Mutations in a minibinder against a Fido domain-containing protein

Target, a Fido domain-containing protein from Meiothermus hypogaeus: MALPSASFFYRYKGHRYPTGKLVEVLHRNALVRYGGLEGVRDKSALESALYAPISTAGGEDAYPTFFSKVAALGFRLVRNHAFHDANKRTAWLVVETTLHANNYYISRPAIEIEDIMVMMAAGYLSIEGFRVFLLIACNQDYTDKHL

Starting minibinder, 82 residues: MSRRRRRRLALLPPEERAREAKKVFRKIMALIAKRPEDEPNEQFDDLLDQFTLLSSAYFYFGDDDDDDDDDDDDLLLRRRRR

Predicted structure:
């Protein structure tokens, strides 16, 4: 069943990915709860992050699997600094929301998630490293190259 | 959402938080499948607040304000790819 007229997700190659509308809604919610300066700091940076799931190189997806696409999305949201505040919190909300929309669920402690996001923001965790974390956190076989 | 419910959700153990987040998310998806686009929706806002708490609550104990700490990667990434 297609989502109603306020679409928060789009479909691409069998999975759902967040629209800019969803990301902005999640960001606004993060600010209401935790404070911070509102607004998009860099629209091009935001659009670049949102483009990750469908980005291509040489006619092929840059991130060929669902978890690599979600990892790239979260990575770009953290590293591109698209918002004035709450970039890490927003990136995680977007990642977890996307996982839920595709029937994947995280059950790891908050401190572990926080550590991962801080490491990624600081440059210690690659997209592939984040993909492996997401697979483990969703109780998937992280050696499965097709996830 | 009441202050009491907010505190209770924030204190749930990880497995219970995950189960509750799943329930709340399913309600969100059901609501947006039926909702007229232009209608005010306090129920949607409340469900989103609950999901955000259940998700960001793993994160809200984050001792760091994440607003400016996106720059602390510069200590270790003075150089791009070599």
């Amino acid at each position: 069943m297609a989502l109603p007229s306020a679409s928060f997700f789009y479909r691409y190659k069998g999975h759902r990915y967040p629209t800019g509308k969803l990301v902005e809604v999640l960001h606004r919610n993060a600010l209401v709860r935790y404070g911070g300066l509102e607004g998009v700091r860099d629209k091009s940076a935001l659009e670049s992050a949102l483009y990750a799931p469908i980005s291509t190189a040489g006619g092929e997806d840059a991130y060929p699997t669902f978890f690599s696409k979600v990892a790239a999305l979260g990575f770009r949201l953290v590293r591109n600094h698209a918002f004035h505040d709450a970039n890490k919190r927003t990136a995680w909300l977007v990642v977890e929301t996307t996982l839920h929309a595709n029937n994947y669920y995280i059950s790891r402690p908050a401190i572990e998630i926080e550590d991962i996001m801080v490491m990624m923001a600081a440059g210690y965790l690659s997209i592939e490293g984040f993909r492996v974390f997401l697979l483990i956190a969703c109780n998937q076989d992280y050696t499965d190259k097709h996830l | 959402m009441s202050r009491r419910r907010r505190r209770r959700l924030a204190l749930l153990p990880p497995e219970e938080r995950a189960r509750e987040a799943k329930k709340v998310f399913r309600k969100i998806m059901a609501l947006i499948a039926k909702r007229p686009e232009d209608e005010p929706n306090e129920q949607f806002d409340d469900l989103l607040d609950q999901f955000t708490l259940l998700s960001s609550a793993y994160f809200y104990f984050g001792d760091d304000d994440d607003d400016d700490d996106d720059d602390d990667d510069d200590l270790l990434l003075r150089r791009r790819r070599r």

The site was largely helical and ran from a hydrophobic region around target Phe8 and Phe9, past Asn29 and Glu96, to a patch where Trp92, Ile113 and Met117 lay beside the charged Arg89 and Glu114. The binder met this surface with its second and third helices and the long loop following the third. All structures and binding effects described here were predicted by computation, and none was measured. Each mutant was made from, and compared with, the best binder at that point, termed the parent sequence.

(1) With E37D and D72A introduced, the predicted affinity for the target held steady. Shortening binder loop residue Glu37 removed its marginal contacts with target Ala6 and Lys21. In the binder's fourth helix, Asp72 had no stable partner, and Ala72 only grazed target Ala122 and Tyr124. Both positions appeared peripheral, and the parent sequence was retained.

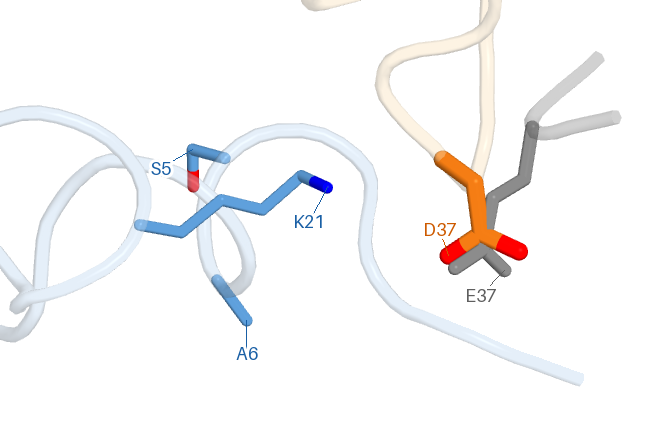
E37D near target Ser5, Ala6 and Lys21, with the old side chain in gray, the new one in orange and target residues in blue. Throughout, dashed lines are the polar contacts of just the one model drawn; the text follows the consensus of the predictions, so the two can differ.

(2) The modelled grip of the K22L/S55K mutant loosened greatly, and it was discarded. Binder Lys22, in the second helix, had rested against target Tyr105, while binder loop residue Ser55 had hydrogen-bonded to target Glu96. The mutant could not be placed reliably. Although lysine complements glutamate in charge, it may have been too long to replace serine here; its effect was not separated from that of K22L.

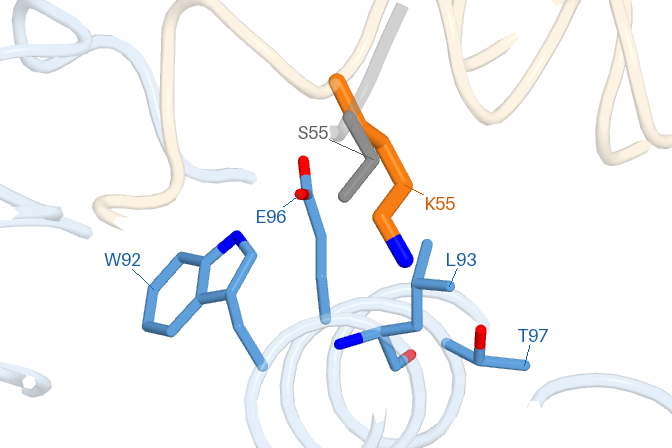
S55K, laid onto the earlier design's pose, with target Trp92, Leu93, Glu96 and Thr97.

(3) For the Y60F/F61G mutant, predicted affinity was higher than for the parent sequence. In the binder's long loop, Tyr60 had lain against target Tyr34. After a shift in pose, Phe60 instead met target Lys88, Arg89, Trp92, Ile113, Glu114 and Met117, and binder Phe59 left Trp92. Binder Gly61 formed a backbone hydrogen bond to target Glu114, which Phe61 had only brushed, and binder Ala57 settled against target Arg89 and Leu93. Glycine's flexibility plausibly let the loop seat a ring, now without its hydroxyl, among nonpolar side chains. Both mutations were carried forward.

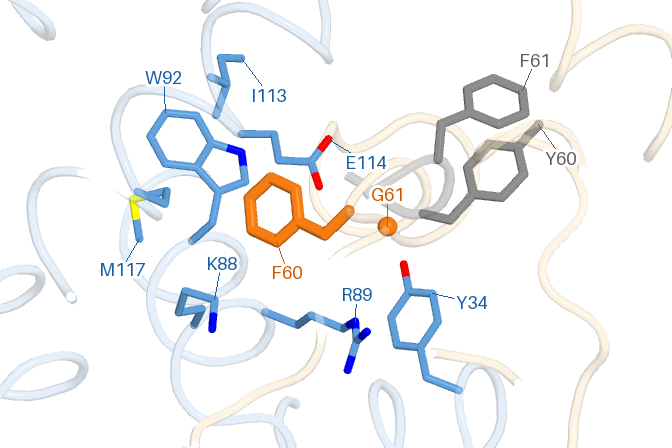
Y60F and F61G with target Tyr34, Lys88, Arg89, Trp92, Ile113, Glu114 and Met117.

(4) The K22F/G62D mutant, modelled with the target, seemed a much weaker binder and was dropped. Binder Lys22 had contacted target Tyr105, and binder loop residue Gly62 had skimmed target Arg89. Aromatic stacking and a salt bridge were conceivable, but no dependable complex emerged to support either. Added bulk at position 22 or reduced backbone freedom at 62 could have been responsible.

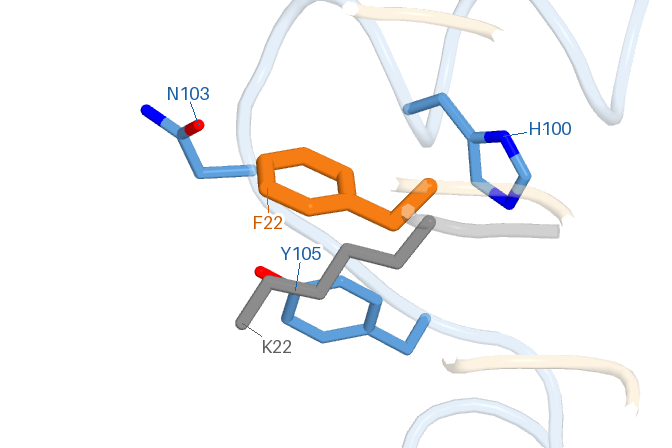
K22F with target His100, Asn103 and Tyr105.

(5) The computed binding outcome for E37D with R81K was essentially a tie with the parent sequence, which was kept. Binder Glu37 had lightly touched target Ser7 and Lys21, and Asp37 reached only Lys21. Near the binder's C terminus, Lys81 lost the faint contacts of Arg81 with target Tyr34 and Gly35. The pose moved, but both mutations preserved charge and apparently disturbed little of value.

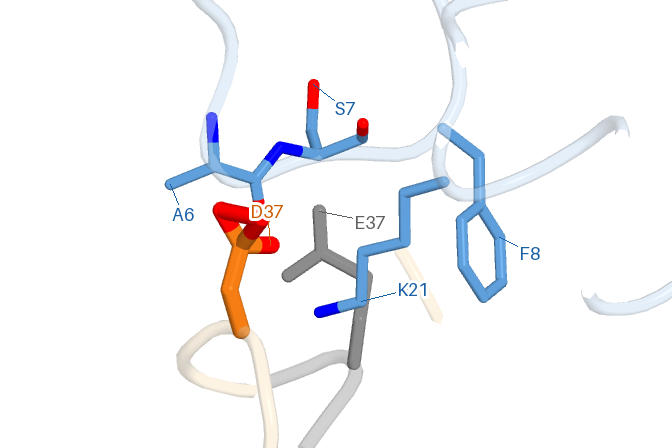
E37D with target Ala6, Ser7, Phe8 and Lys21.

(6) Predicted binding, given G62N and R79Q, stayed level. In a shifted pose, binder position 62 exchanged a slight contact with target Arg89 for packing against Tyr34, while position 79, in the fourth helix, ceased to graze that tyrosine. Binder Leu48 also reached target Val25. Glycine thus seemed replaceable at position 62, but the new contacts brought no evident advantage, and neither mutation was kept.

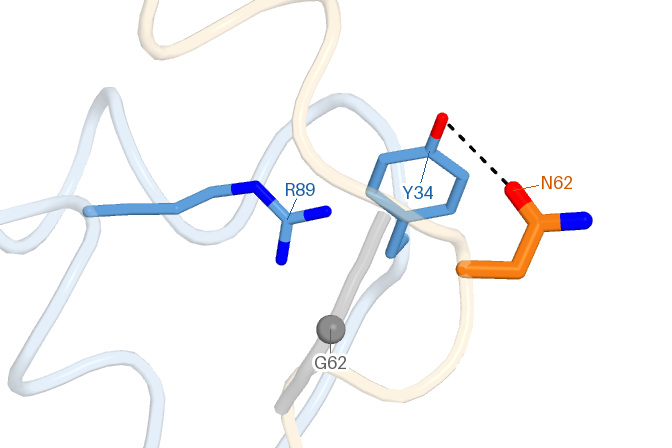
G62N with target Tyr34 and Arg89, the old binder laid onto the new pose.

(7) With K22M and Y58W introduced, predicted affinity fell sharply, and the parent sequence stood. Binder loop residue Tyr58 had lain against target Arg33 and Tyr34, and binder Lys22 against target Tyr105; the mutant's placement was uncertain. Methionine has roughly the reach of lysine without its charge, and tryptophan needs more room than tyrosine, so either mutation might have upset the fit.

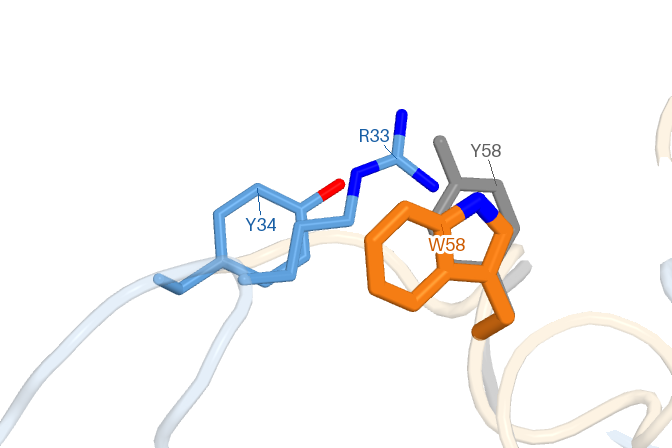
Y58W with target Arg33 and Tyr34.

(8) The modelled grip of the P14D/L48F mutant tightened. In the binder's third helix, Leu48 had packed against target Asn29. With the pose adjusted, Phe48 reached target Phe8, Leu22 and Val25 and made a backbone hydrogen bond to Asn29. The larger ring probably filled this hydrophobic region more fully. In the second helix, binder Asp14 lost the contact of Pro14 with target Pro109, while binder Met29 and Ile32 gained target Arg16 and Phe9, respectively. The two mutations were not tested apart, and both were adopted.

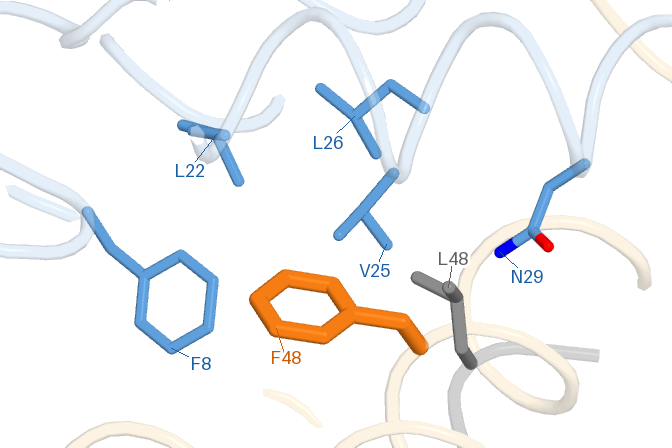
L48F with target Phe8, Leu22, Val25, Leu26 and Asn29.

(9) For the D45Q/G61E mutant, computed affinity was lower than for the parent sequence. Binder Asp45, in the third helix, had formed a salt bridge with target Arg28, which neutral Gln45 did not engage. Binder Glu61 kept the backbone hydrogen bond to target Glu114 but brought a like charge close to it, and binder Phe48 lost target Phe8. Both electrostatic changes probably contributed, and the mutant was rejected.

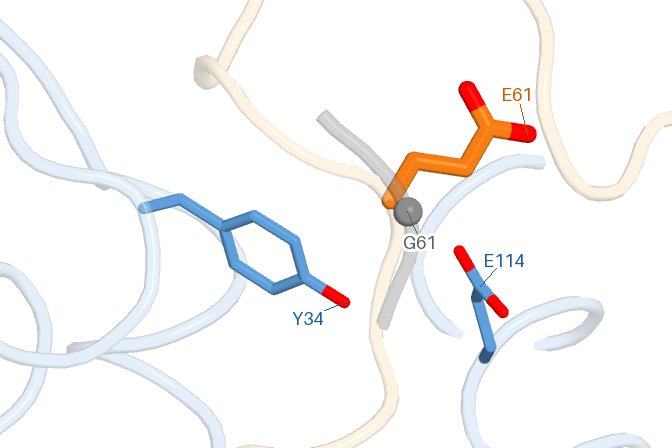
G61E with target Tyr34 and Glu114.

(10) The K34R/D45R mutant seemed a far weaker binder in the model and was set aside. Binder position 34, in the second helix, had no lasting target contact as either residue. At position 45, charge reversal abolished the salt bridge to target Arg28. The pose shifted, and a new salt bridge from binder Asp64 to target Arg89 did not compensate. Together with the preceding mutant, this suggested that an acid suited position 45.

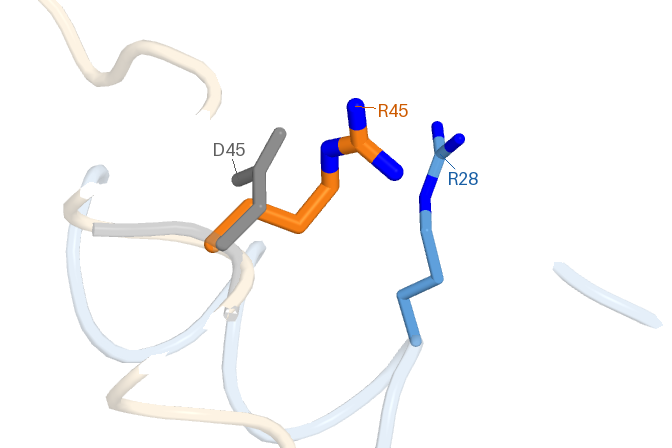
D45R with target Arg28.

(11) The predicted binding outcome for T52L with S55Y was a large loss against the parent sequence, which remained in place. Binder Thr52, in the third helix, had hydrogen-bonded to target Asn29 and packed against Asn29 and Leu93, while binder Ser55 had bonded to target Glu96. No trustworthy pose was obtained. The larger side chains presumably broke these short-range bonds and crowded the interface.

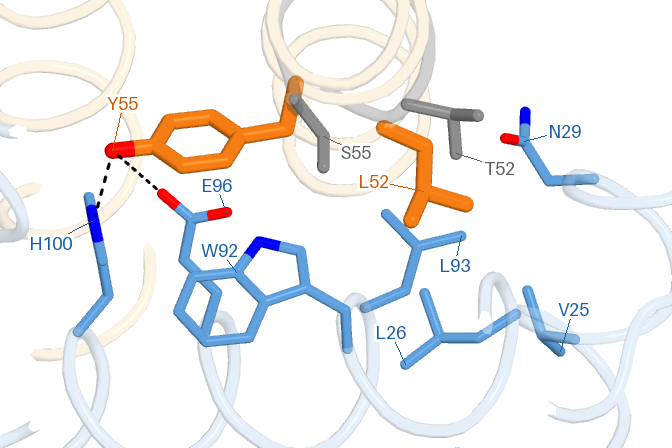
S55Y and T52L with target Asn29, Trp92, Leu93, Glu96 and nearby residues.

(12) Computed binding, given S56P and R82W, rose. Binder loop residue Ser56 had contacted target Ala110, whereas Pro56 covered both Ala110 and Ile113. Proline offers a nonpolar ring and restricts the backbone, which may have steadied the loop on this hydrophobic surface. The pose shifted, bringing binder Asp38 against target Ala6. The binder's terminal residue 82 had no persistent contact before or after, although a contribution could not be excluded. Both mutations entered the parent sequence.

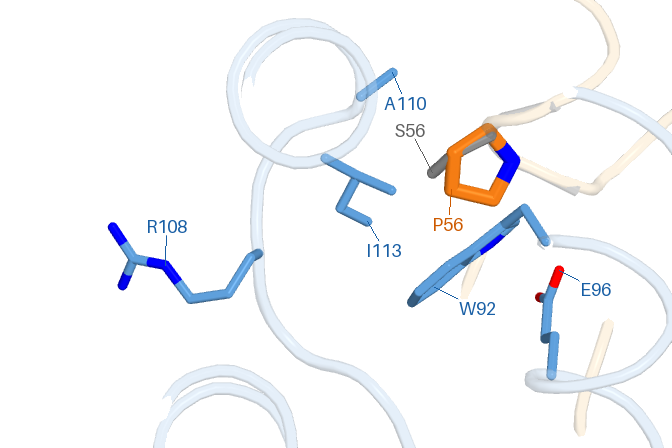
S56P with target Trp92, Glu96, Arg108, Ala110 and Ile113.

(13) With E37D and P56N introduced, predicted affinity fell steeply, and neither was retained. Binder Asn56 still contacted target Ala110 and Ile113 and added a hydrogen bond to the Arg108 backbone. However, the pose moved, and binder Met29, Ile32 and Asp38 lost target Arg16, Phe9 and Ala6, respectively. E37D removed only a slight contact with target Ser5 and had been tolerated in earlier pairs, making the loss of proline's rigidity the likelier cause.

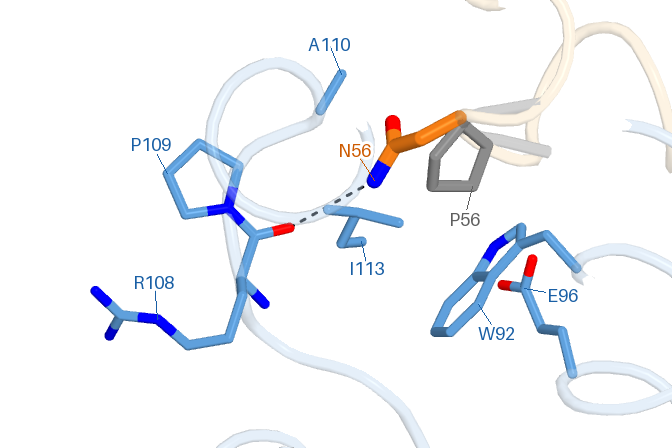
P56N with target Trp92, Glu96, Arg108, Pro109, Ala110 and Ile113.

(14) The computed grip of the A21Y/D68E mutant loosened severely, leaving the parent sequence unchanged. Binder Ala21, in the second helix, had just reached target His100, and binder loop residue Asp68 had no regular partner. Tyrosine may have been too large for the space at position 21, but without a credible model of the complex, the contacts could not settle the cause.

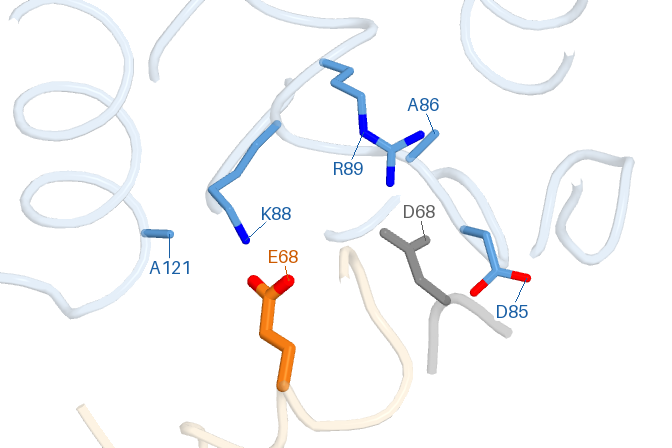
D68E, laid onto the earlier design's pose, with target Asp85, Ala86, Lys88, Arg89 and Ala121.

(15) For the F51K/D66E mutant, predicted affinity was far lower than for the parent sequence. Binder Phe51, in the third helix, had lain across target Glu96, Thr97 and His100, and binder loop residue Asp66 against target Asn87. The mutant had no well-defined pose and was discarded. Despite the nearby glutamate, a flexible, charged lysine was probably a poor substitute for a broad ring, though D66E may also have contributed.

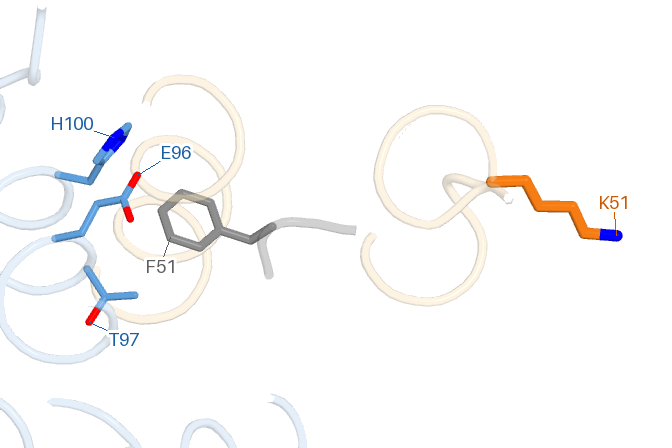
F51K, laid onto the earlier design's pose, with target Glu96, Thr97 and His100.

(16) The F59Q/L77T mutant, modelled with the target, seemed a stronger binder. Binder loop residue Phe59 had by then only a glancing contact with target Glu114, whereas Gln59 packed against target Ala110. In the shifted pose, binder Asp14 hydrogen-bonded to the backbone of that alanine, and binder Asp38 left target Ala6. Position 77, in the fourth helix, remained without a stable partner. Polar side chains may have suited these little-engaged positions better than hydrophobic ones. Both mutations were carried forward.

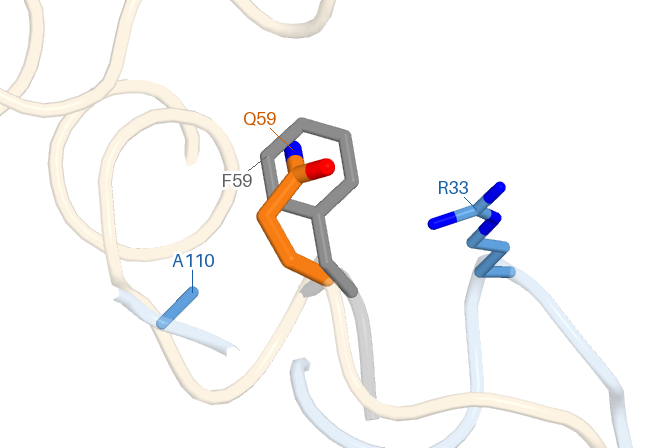
F59Q with target Arg33 and Ala110.

(17) The predicted binding outcome for E37D with D74L was neither gain nor loss, so the parent sequence was kept. Binder Asp37 lost the packing of Glu37 against target Ala6, and position 74, in the fourth helix, engaged nothing consistently in either form. New contacts of binder Ile32 with target Ser5 and binder Phe48 with target Leu26 were perhaps offset by binder Asp66 approaching the like-charged target Asp85.

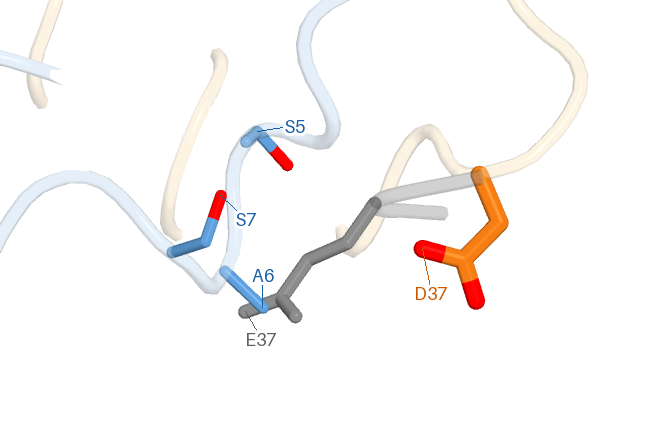
E37D with target Ser5, Ala6 and Ser7.

(18) Modelled binding, given K22A and F60I, dropped greatly, and the mutant was rejected. Binder Ala22 still touched target Tyr105. Binder Ile60 retained target Arg89, Trp92 and Glu114 but no longer reached Ile113 or Met117, suggesting that a smaller, branched side chain could not span the patch. The hydrogen bonds from binder Asp14 to target Ala110, and from binder Phe48 and Thr52 to target Asn29, also disappeared.

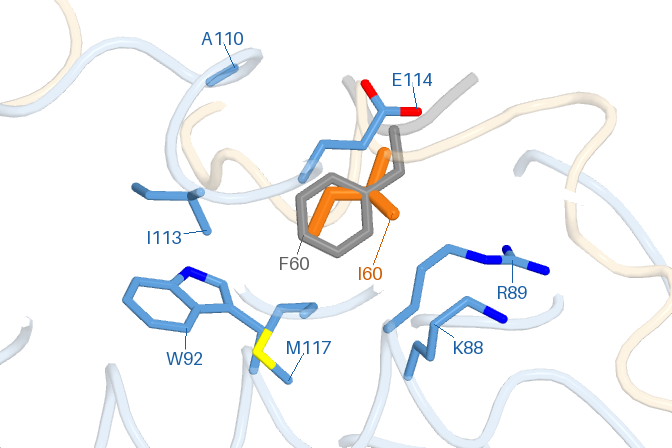
F60I with target Arg89, Trp92, Ile113, Glu114, Met117 and nearby residues.

(19) With D14P and K22A introduced, predicted affinity fell, and neither was adopted. Restoring binder Pro14 removed the hydrogen bond to the backbone of target Ala110, while binder Ala22 again contacted target Tyr105. As the pose shifted, binder Ile32 lost target Phe9, and binder Tyr58 lost its backbone bond to target Arg33. The decline was milder than in the preceding mutant, which shared K22A, hinting that F60I had carried a cost of its own.

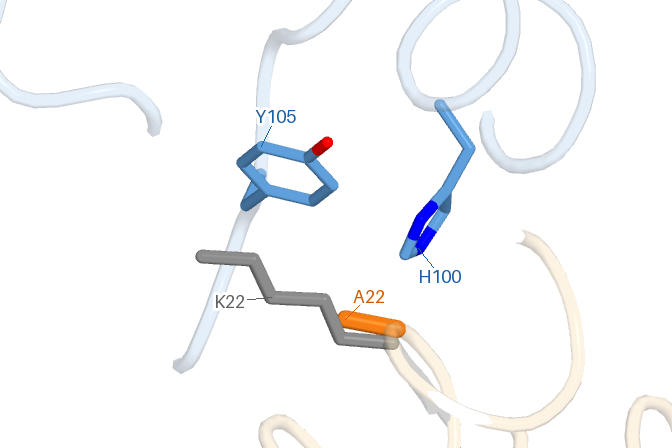
K22A with target His100 and Tyr105.

The best design overall was mutant 16: MSRRRRRRLALLPDEERAREAKKVFRKIMALIAKRPEDEPNEQFDDLFDQFTLLSPAYQFGGDDDDDDDDDDDDLLTRRRRW

It carried P14D, L48F, S56P, F59Q, Y60F, F61G, L77T and R82W. It was predicted to bind far better than the starting minibinder, and its interface was modelled with confidence.

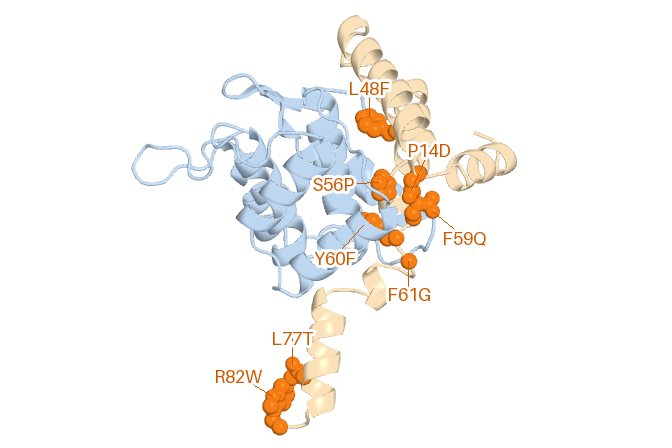
The final complex, with the target in pale blue, the binder in pale orange and side chains differing from the start as orange spheres.

Because mutations came in pairs, preferences at single positions remained inferences. The predictions favored a binder anchored by aromatic rings: Phe48 against target Phe8, Leu22 and Val25; Phe51 against target Glu96, Thr97 and His100; and Phe60 against target Trp92, Ile113 and Met117. Binder Phe25, Met29, Ile32 and Phe44, never varied, added packing around target Phe8 and Phe9. The favored polar residues were acids at binder positions 14 and 45, facing the target Ala110 backbone and Arg28, and small hydroxyl side chains at 52 and 55, facing target Asn29 and Glu96. In the binder's long loop, the predictions favored rigid Pro56, polar Gln59 and flexible Gly61. They disfavored mutants that replaced binder Lys22, added bulk at positions 21, 52, 55 or 58, removed the rings at 51 or 60, or set like charges opposite target Arg28 or Glu114.